The binding site on human hepatocyte nuclear factor 1-alpha, in its atypical POU-specific domain, posed a mixed chemical problem. Its helices and loops set positive charges beside polar groups and small hydrophobic patches, all of which an antibody Fv had to accommodate at once.

Target: KELENLSPEEAAHQKAVVETLLQEDPWRVAKMVKSYLQQHNIPQREVVDTTGLNQSHLSQHLNKGTPMKTQKRAALYTWYVRKQREVAQQFTHAGQ

Starting design: VH: EVTLKESGPALVKPTQTLTLTCTFSGFSLSTDGVEDGWIRQPPGKALEWLANIFYIDIKDYNPSLKNRLTISKDTSKNQVVLTMTNMDPVDTATYYCAREDLHDDVVWGQGTMVTVSS VL: DIQMTQSPSSLSASVGDRVTITCLASEDLNGELAWYQQKPGKAPKLLIYAADNLESGVPSRFSGSGSGTDYTLTISSLQPEDFATYYCQQDITDVTTFGGGTKVEIK

Modelled complex:
């Protein structure tokens, strides 16, 4: 863990959000993640590099809803939630 | 290093319920993203997956055995428990527990042999 | 359920031989395929994950390849310690499926 940026309460919140996403329809969440990547010009390669997910499988999951087991979706959703926090903190630090 | 150890009866009579426990040491069951599961292997035969439990209590079962299996965890004891009802001699096998983390690292227990006979 | 057909079911080979084992899936796995080695009386040991990624500590003579429904485990130069049974496992869904195994015997 590079830096301790989260209080215990914030870490618990992030975990709770991931757990909520895991209980949602996987295709609905896949579309949410895909839209987020497009909106922020994030290449799928960044997701692959961070999570270790298979690039072909990730692409098929995000574009066509190909099945992805819960543990792999957990990795994807954890990346997604953390990335949203990183982007929000960039605005908080005002160093644009 | 993480270690998994299966425990339970070596001999079960037909119709009885089998309860197996996997005890983890070297790390906490609260590790986010881990998936714990059970796999069995009848003597001389292929591996057969039985059940998994994900760290937030999402459970999956082998469809052919679903009505006989229950998987649960006890975080206070670092244990994952499998219950299999209505045992039959064909269920004689070595039973393994295993853990997969988010980085595809997998650790298996040594296995425990369960014989089902009169 | 995704069916996994592994071939051959057994083979005999000499030390130094190149050994190839195949795994065919009933559906596209998108590379989510693992290979395990199991020696008698021991738990399975992960060799390859995500089709072609070598697990830490596994000798480089082991390699995986394939995509879609067709996957291959290759041992480039068979060693005496490689006599074992090998299993493929699909890892794309929550309902895990193993292949039937390939027993490799050293002549």
């Amino acid at each position: 863990k590079e830096l301790e940026n989260l209080s215990p309460e914030e870490a618990a919140h992030q975990k709770a959000v991931v757990e909520t996403l895991l209980q949602e329809d996987p295709w609905r969440v896949a579309k949410m993640v895909k839209s987020y990547l497009q909106q922020h010009n994030i290449p799928q390669r960044e997701v692959v590099d961070t999570t270790g997910l298979n690039q072909s499988h990730l692409s098929q999951h995000l574009n066509k809803g190909t099945p992805m087991k819960t543990q792999k979706r957990a990795a994807l959703y954890t990346w997604y939630v953390r990335k949203q926090r990183e982007v929000a903190q960039q605005f908080t630090h005002a160093g644009q | 290093e993480v270690t998994l150890k299966e425990s339970g009866p070596a001999l079960v009579k037909p119709t009885q319920t089998l309860t197996l426990t996997c005890t983890f040491s070297g790390f906490s069951l609260s590790t986010d993203g881990v998936e714990d599961g059970w796999i069995r292997q009848p003597p001389g035969k292929a591996l057969e997956w039985l059940a998994n439990i994900f760290y937030i209590d999402i459970k999956d079962y082998n469809p052919s055995l679903k009505n006989r299996l229950t998987i649960s965890k006890d975080t206070s004891k670092n244990q994952v428990v499998l219950t299999m009802t209505n045992m039959d001699p064909v269920d004689t096998a070595t039973y393994y527990c295993a853990r997969e983390d988010l980085h595809d690292d997998v650790v298996w227990g040594q296995g425990t042999m369960v014989t089902v006979s009169s | 359920d995704i069916q996994m057909t592994q071939s051959p079911s057994s083979l005999s080979a000499s030390v130094g031989d190149r050994v190839t084992i195949t795994c065919l899936a009933s559906e596209d796995l998108n590379g989510e395929l693992a290979w395990y080695q199991q020696k008698p009386g021991k738990a399975p040991k992960l060799l390859i994950y995500a089709a072609d990624n070598l697990e830490s500590g596994v000798p480089s003579r082991f390699s995986g390849s394939g995509s879609g429904t067709d996957y291959t485990l290759t041992i480039s130069s068979l060693q005496p310690e490689d006599f074992a049974t090998y299993y493929c496992q699909q890892d794309i869904t929550d309902v895990t499926t193993f292949g039937g195994g390939t027993k490799v015997e050293i002549k």

Both the structures and the changes in binding came from computation, with nothing measured at the bench. Binder residues are marked VH or VL, and unmarked residues belong to the target. Numbering is sequential along each chain.

## Trial 1: Three VL positions

The swaps were VL Glu32 to Leu, VL Ile92 to Phe and VL Asp94 to His. The glutamate had hydrogen-bonded to His57, the isoleucine had contacted His57, Pro67 and Lys69, and the aspartate had hydrogen-bonded to Thr70.

Predicted affinity fell sharply, so the start remained the working design. The variant could not be placed reliably, leaving the loss of two acids near a basic surface as only a possible cause.

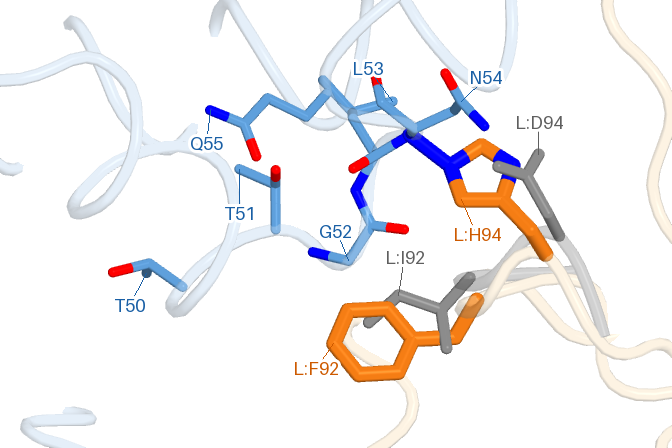
VL Asp94 to His and VL Ile92 to Phe near target Thr50 through Gln55, with the old binder overlaid on the new pose (old side chains gray, new orange, target blue). Only one of the repeated predictions is pictured each time, with dashes for its possible hydrogen bonds; the description keeps to bonds found in a majority of the models.

## Trial 2: VH 35, 36 and 103

This trial changed VH Glu35 to Asp, VH Asp36 to Tyr and VH His103 to Phe. Only the glutamate had made a steady contact, a salt bridge with Lys69.

The set was predicted to be neutral and was dropped. The shorter acid lost the bridge, the tyrosine found no partner, and the phenylalanine grazed Thr51, suggesting that this bridge was dispensable.

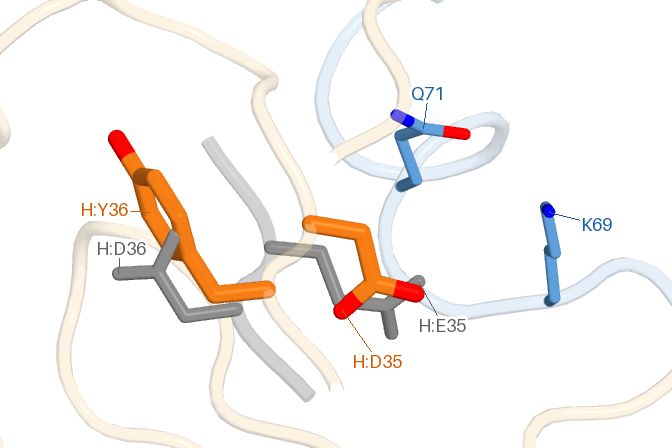
VH Glu35 to Asp and VH Asp36 to Tyr, with target Lys69 and Gln71.

## Trial 3: VH 54, VL 30 and 50

Next came VH Phe54 to Leu, VL Asn30 to Tyr and VL Ala50 to Asn. The phenylalanine had rested against Leu22, Thr70, Gln71 and Ala74, and the asparagine against His57 and Gln60. The alanine had no steady partner.

The variant came out far ahead in the prediction and became the working design. VH Leu54 kept Thr70 and Gln71, VL Tyr30 lay against Thr66 and Pro67, and VL Asn50 brushed Asn54. VH Asp57 also replaced VH Asp32 as the partner of Lys15. Aromatic rings stack well on proline, which may have helped, though no swap was isolated.

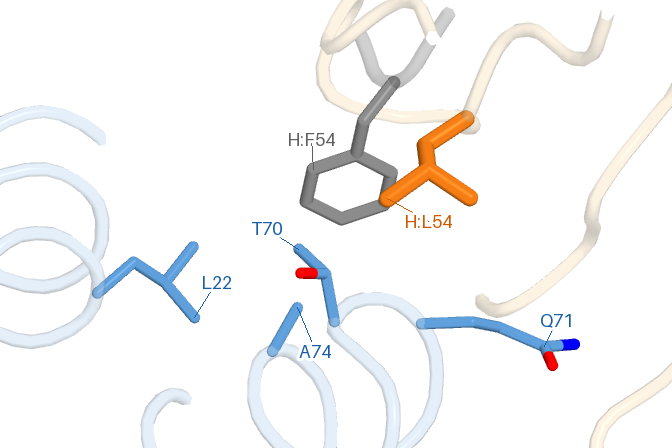
VH Phe54 to Leu among target Leu22, Thr70, Gln71 and Ala74.

## Trial 4: VH 102 and 103, VL 30

VH Leu102 to Val was combined with VH His103 to Lys and VL Tyr30 to Ala. The leucine had touched Gln71, Lys72 and Ala75, the histidine had hydrogen-bonded to the Gly52 backbone, and the tyrosine had covered Thr66 and Pro67.

Predicted affinity hardly moved, and nothing was kept. The lysine still touched Gly52, while the alanine made only glancing contacts. The valine reached Leu53 and formed a backbone hydrogen bond to Lys72, perhaps offsetting the missing ring.

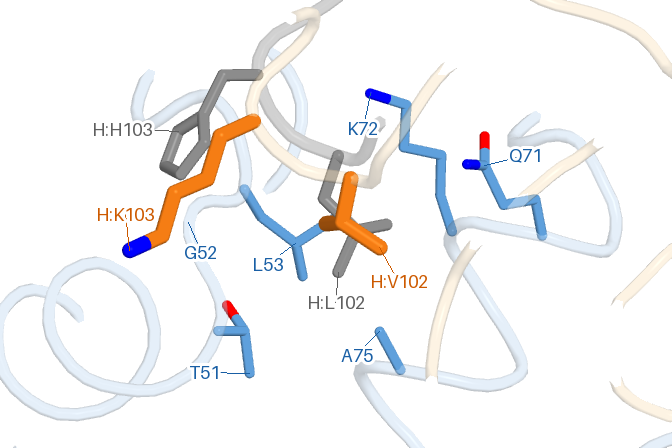
VH Leu102 to Val and VH His103 to Lys near target Gly52, Leu53, Lys72 and Ala75.

## Trial 5: VH 101 and 102, VL 50

The swaps were VH Asp101 to Lys, VH Leu102 to Ile and VL Asn50 to Tyr. The aspartate's backbone had bonded to Gln71, the leucine had met Gln71, Lys72 and Ala75, and the asparagine had skimmed Asn54.

These were predicted to be harmless but were not adopted. The tyrosine hydrogen-bonded to the backbones of Gly52 and Asn54, and the isoleucine contacted Leu53 and Lys72. The lysine found no partner and VH Glu100 lost its bonds, so gains and losses plausibly cancelled.

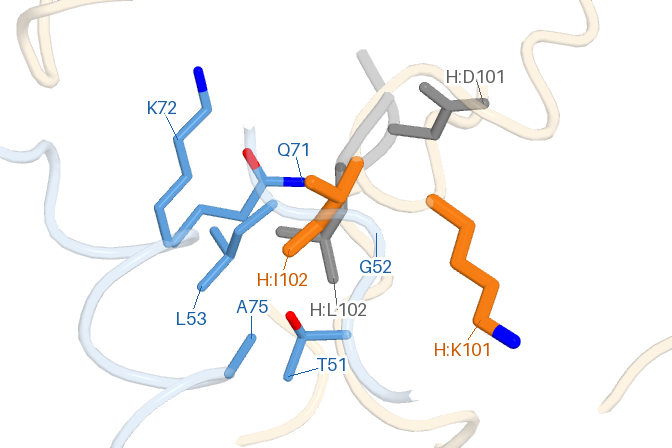
VH Leu102 to Ile and VH Asp101 to Lys near target Leu53, Gln71 and Lys72.

## Trial 6: VH 35 and 103, VL 30

This trial took VH Glu35 to Asp, VH His103 to Phe and VL Tyr30 to Asn. Their contacts had included Lys69, Gly52 and Pro67, respectively.

The calculation strongly disfavored the set, which was discarded. The salt bridge to Lys69 and the hydrogen bond to Gly52 vanished, and the asparagine returned to His57 and Gln60. Both VH swaps had been tolerated in trial 2, which cast suspicion on the VL swap or the combination.

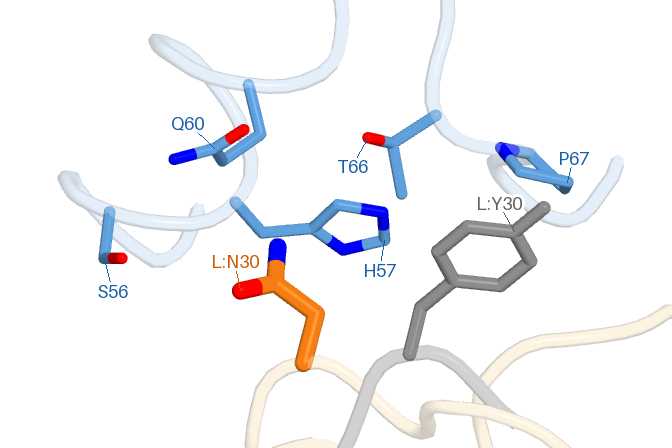
VL Tyr30 to Asn, with target His57, Gln60, Thr66 and Pro67.

## Trial 7: VL 93

A single swap, VL Thr93 to Ile, altered a residue in faint contact with Lys69.

It was predicted to be neutral and was left out. Isoleucine touched Lys69 just as lightly, so the position was probably too peripheral to matter much.

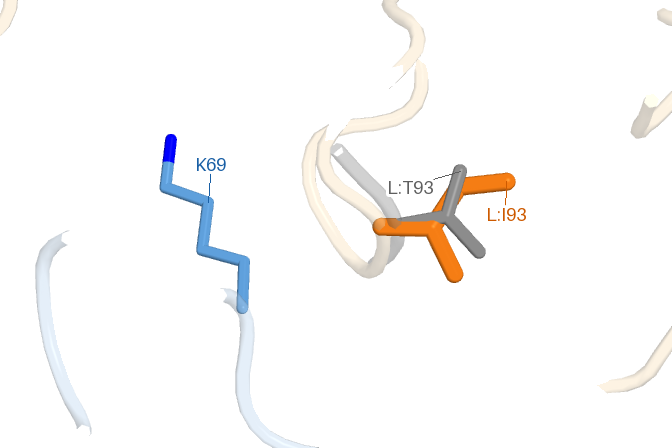
VL Thr93 to Ile beside target Lys69.

## Trial 8: VH 35 and 100, VL 30

VH Glu35 to Asp and VH Glu100 to His accompanied VL Tyr30 to Asn. Both glutamates had paired with Lys69, while the tyrosine had lain on Thr66 and Pro67.

The variant came out behind in the prediction and was dropped. Both bridges disappeared, as did that from VH Asp104 to Lys72, although the histidine kept a backbone bond to Gln71. The asparagine only grazed Gln60 and Thr66. Poorer charge pairing and poorer packing could each have contributed.

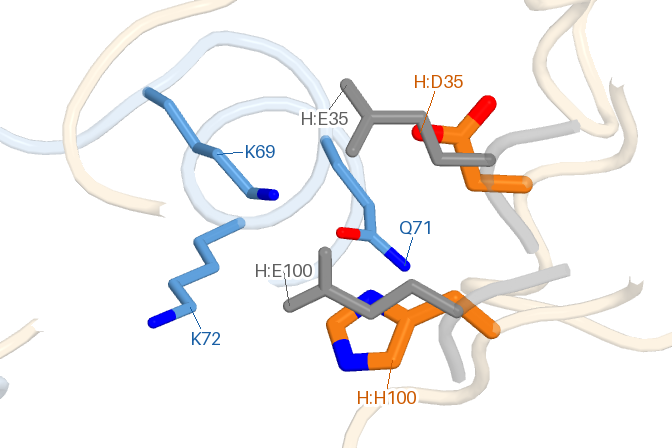
VH Glu100 to His and VH Glu35 to Asp, with target Lys69, Gln71 and Lys72.

## Trial 9: VH 34 and 35, VL 30

Here the swaps were VH Val34 to Ser, VH Glu35 to Asn and VL Tyr30 to Arg. The valine had brushed Gln71, the glutamate had bridged to Lys69, and the tyrosine had covered Thr66 and Pro67.

Predicted affinity fell, and the working design stood. The serine made no steady contact and the asparagine kept only Gln71. The arginine hydrogen-bonded to His57 and Pro67, apparently too little to repay the lost ring and two backbone bonds to Gln71 lost elsewhere.

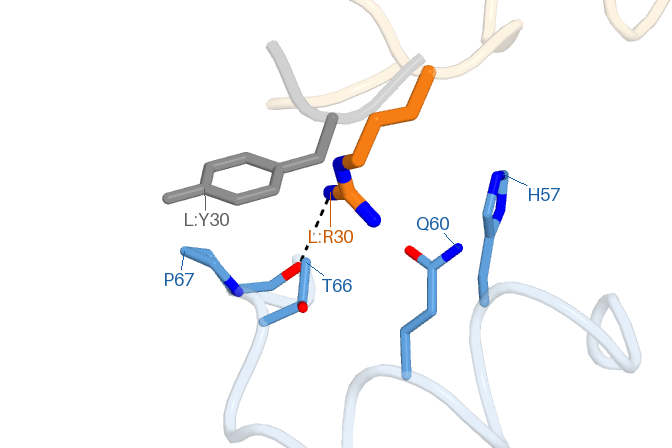
VL Tyr30 to Arg near target His57, Gln60, Thr66 and Pro67.

## Trial 10: VH 35 and 102, VL 92

This trial changed VH Glu35 to Leu, VH Leu102 to Val and VL Ile92 to Leu. The glutamate had engaged Lys69 and Gln71, the leucine Gln71, Lys72 and Ala75, and the isoleucine Pro67.

The calculation slightly favored the trio, and all three entered the working design. VH Leu35 rested on Gln71, VH Val102 fitted against Gly52, Leu53 and Ala75, and VL Leu92 skimmed Pro67 and Lys69. Other acids still paired with Lys69, which probably made one bridge expendable. The gain could not be assigned to any one swap.

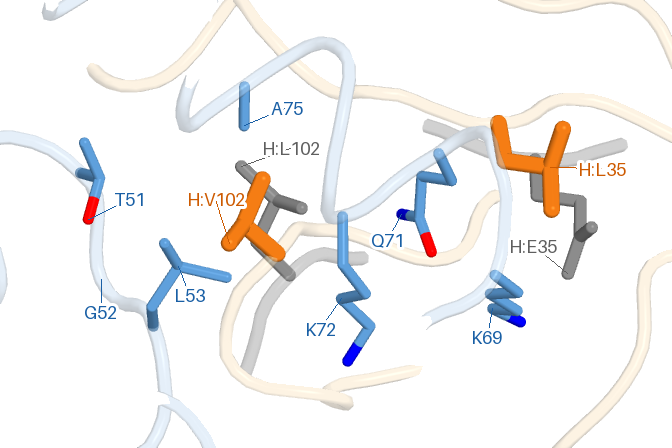
VH Leu102 to Val and VH Glu35 to Leu near target Gly52, Leu53, Lys69, Gln71 and Ala75.

## Trial 11: VH 103

VH His103 to Ser replaced a residue hydrogen-bonded to the Gly52 backbone.

Predicted affinity rose slightly, and the swap was carried forward. Serine kept the bond, and VH Leu54 regained a contact with Thr70 lost in trial 10. Making the same bond with less bulk may have eased the fit.

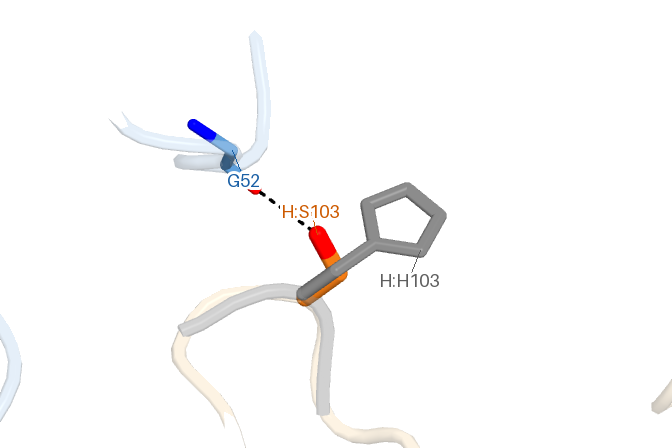
VH His103 to Ser beside target Gly52.

## Trial 12: VH 102

The lone swap was VH Val102 to His, at a position nestled among Gly52, Leu53 and Ala75.

It was predicted to be highly deleterious, so valine stayed. Histidine hydrogen-bonded to the Thr51 backbone but left Gly52 and Leu53, while VH Leu54 and VH Ile58 lost Thr70. A polar ring probably fitted poorly where Leu, Ile and Val had been accommodated.

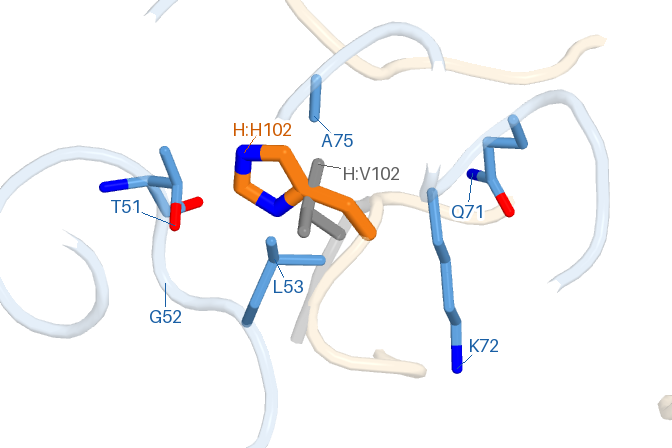
VH Val102 to His among target Thr51, Gly52, Leu53 and Ala75.

## Trial 13: VH 32 and 103, VL 92

VH Asp32 to Glu came with VH Ser103 to Phe and VL Leu92 to Ile. The aspartate had paired with Arg82, the serine had bonded to Gly52, and the leucine had brushed Pro67 and Lys69.

Predicted affinity dropped steeply, and the set was rejected. Glutamate kept the bridge and isoleucine met Pro67, but phenylalanine touched Gly52 without bonding, and VH Tyr55 lost Ala74. Those losses may have mattered, although the phenylalanine had been tolerated in trial 2, when there was no bond to lose.

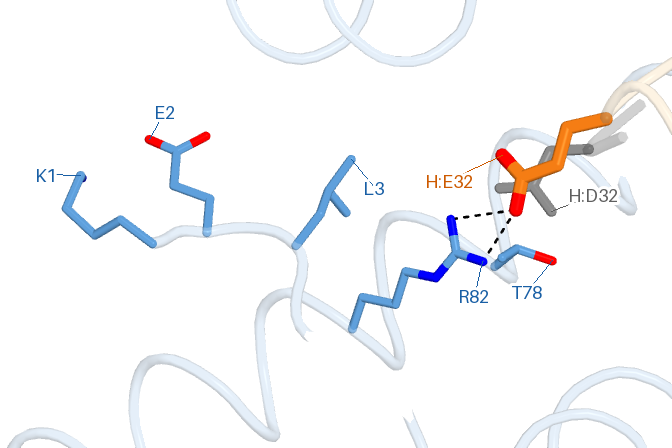
VH Asp32 to Glu near target Lys1, Thr78 and Arg82.

## Trial 14: VH 33 and 103, VL 94

The swaps were VH Gly33 to Gln, VH Ser103 to His and VL Asp94 to His. The old residues had hydrogen-bonded to Gln71, Gly52 and Thr70, respectively.

The variant came out far behind in the prediction and was discarded. The pose shifted, with the glutamine reaching Ala75 and the side-chain bonds to Gly52 and Thr70 gone. Trial 11 suggested only a small cost for VH His103, so crowding by the glutamine or loss of the aspartate seemed likelier causes.

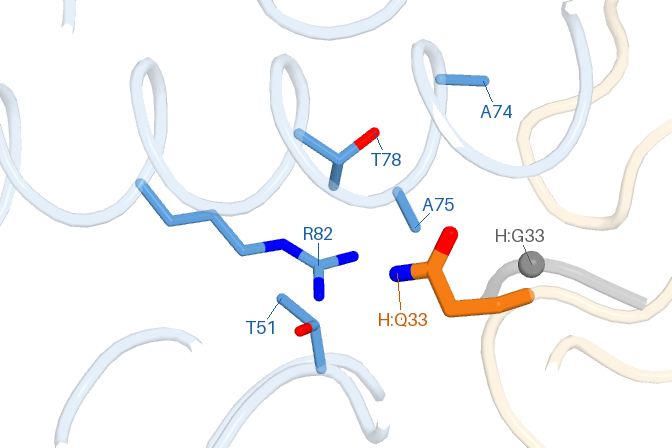
VH Gly33 to Gln near target Ala74, Ala75 and Thr78.

## Trial 15: VL 30

VL Tyr30 to Gly was tried alone, at the position facing Thr66 and Pro67.

The swap was predicted to be harmful, and tyrosine was retained. Glycine made no steady contact, and VL Glu32 and VL Asp94 lost some packing. This supported a role for the ring, though alanine's tolerance in trial 4 implied either compensation there or an added cost from glycine's flexibility.

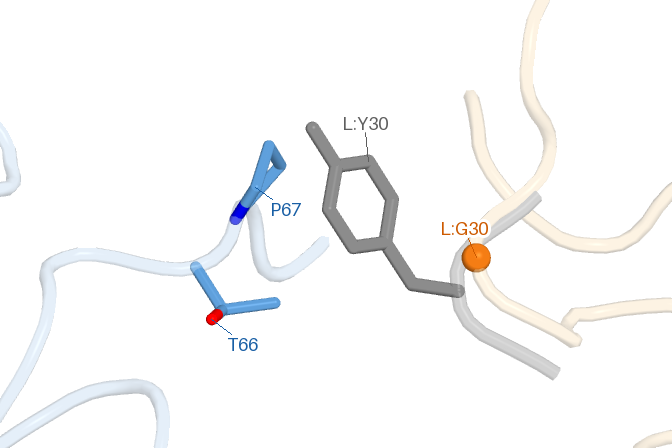
VL Tyr30 to Gly, with target Thr66 and Pro67.

## Trial 16: VH 33 and 102, VL 30

This trial took VH Gly33 to Ser, VH Val102 to Trp and VL Tyr30 to Phe. The glycine's backbone had bonded to Gln71, the valine had met Gly52, Leu53 and Ala75, and the tyrosine Thr66 and Pro67.

The calculation heavily disfavored the set, and none of it was kept. Serine added a bond to Ala75, but tryptophan moved to Thr50 and Thr78, and phenylalanine left Pro67. The tryptophan was plausibly too large for the valine's niche, though its effect was not isolated.

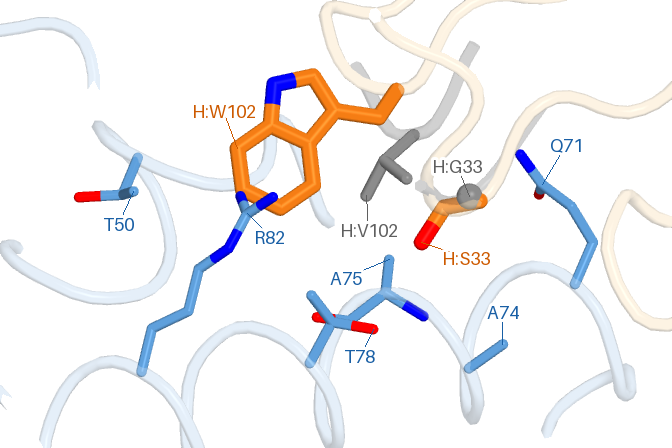
VH Val102 to Trp and VH Gly33 to Ser near target Thr50, Gln71, Ala75 and Thr78, with the old binder overlaid on the new pose.

## What the predictions favored

The best design combined the swaps of trials 3, 10 and 11 and came out far ahead of the start in the prediction, with a confidently modelled interface.

Final design: VH: EVTLKESGPALVKPTQTLTLTCTFSGFSLSTDGVLDGWIRQPPGKALEWLANILYIDIKDYNPSLKNRLTISKDTSKNQVVLTMTNMDPVDTATYYCAREDVSDDVVWGQGTMVTVSS VL: DIQMTQSPSSLSASVGDRVTITCLASEDLYGELAWYQQKPGKAPKLLIYNADNLESGVPSRFSGSGSGTDYTLTISSLQPEDFATYYCQQDLTDVTTFGGGTKVEIK

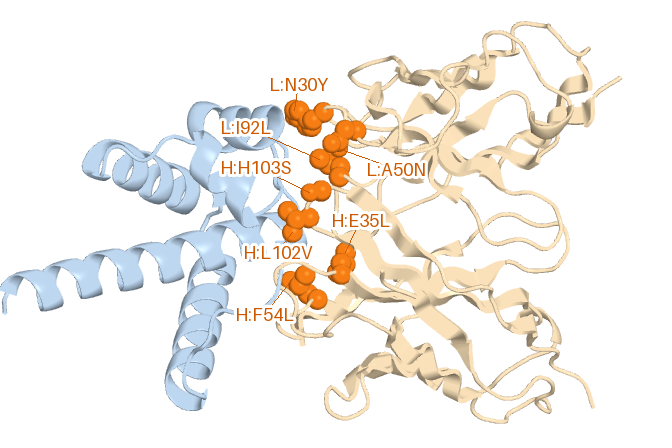
The whole final complex, with the target pale blue, the binder pale orange and side chains that differ from the start as orange spheres.

The predictions favored a design with acids facing the target's positive charges: VH Glu100 and VL Asp91 at Lys69, VH Asp104 at Lys72, VH Asp57 at Lys15 and VH Asp32 at Arg82. VL Glu32 and VL Asp94 hydrogen-bonded to His57 and Thr70, while VH backbone groups and leucines at VH 35 and 54 surrounded Gln71.

Single swaps gave the clearest preferences: a compact aliphatic side chain at VH 102, tyrosine at VL 30 against Thr66 and Pro67, and, more weakly, a small hydrogen-bonding residue at VH 103. The calculations argued against rings at VH 102 and glycine at VL 30. Less certainly, because those swaps came in groups, they also argued against enlarging VH Gly33 or putting histidine at VL 94.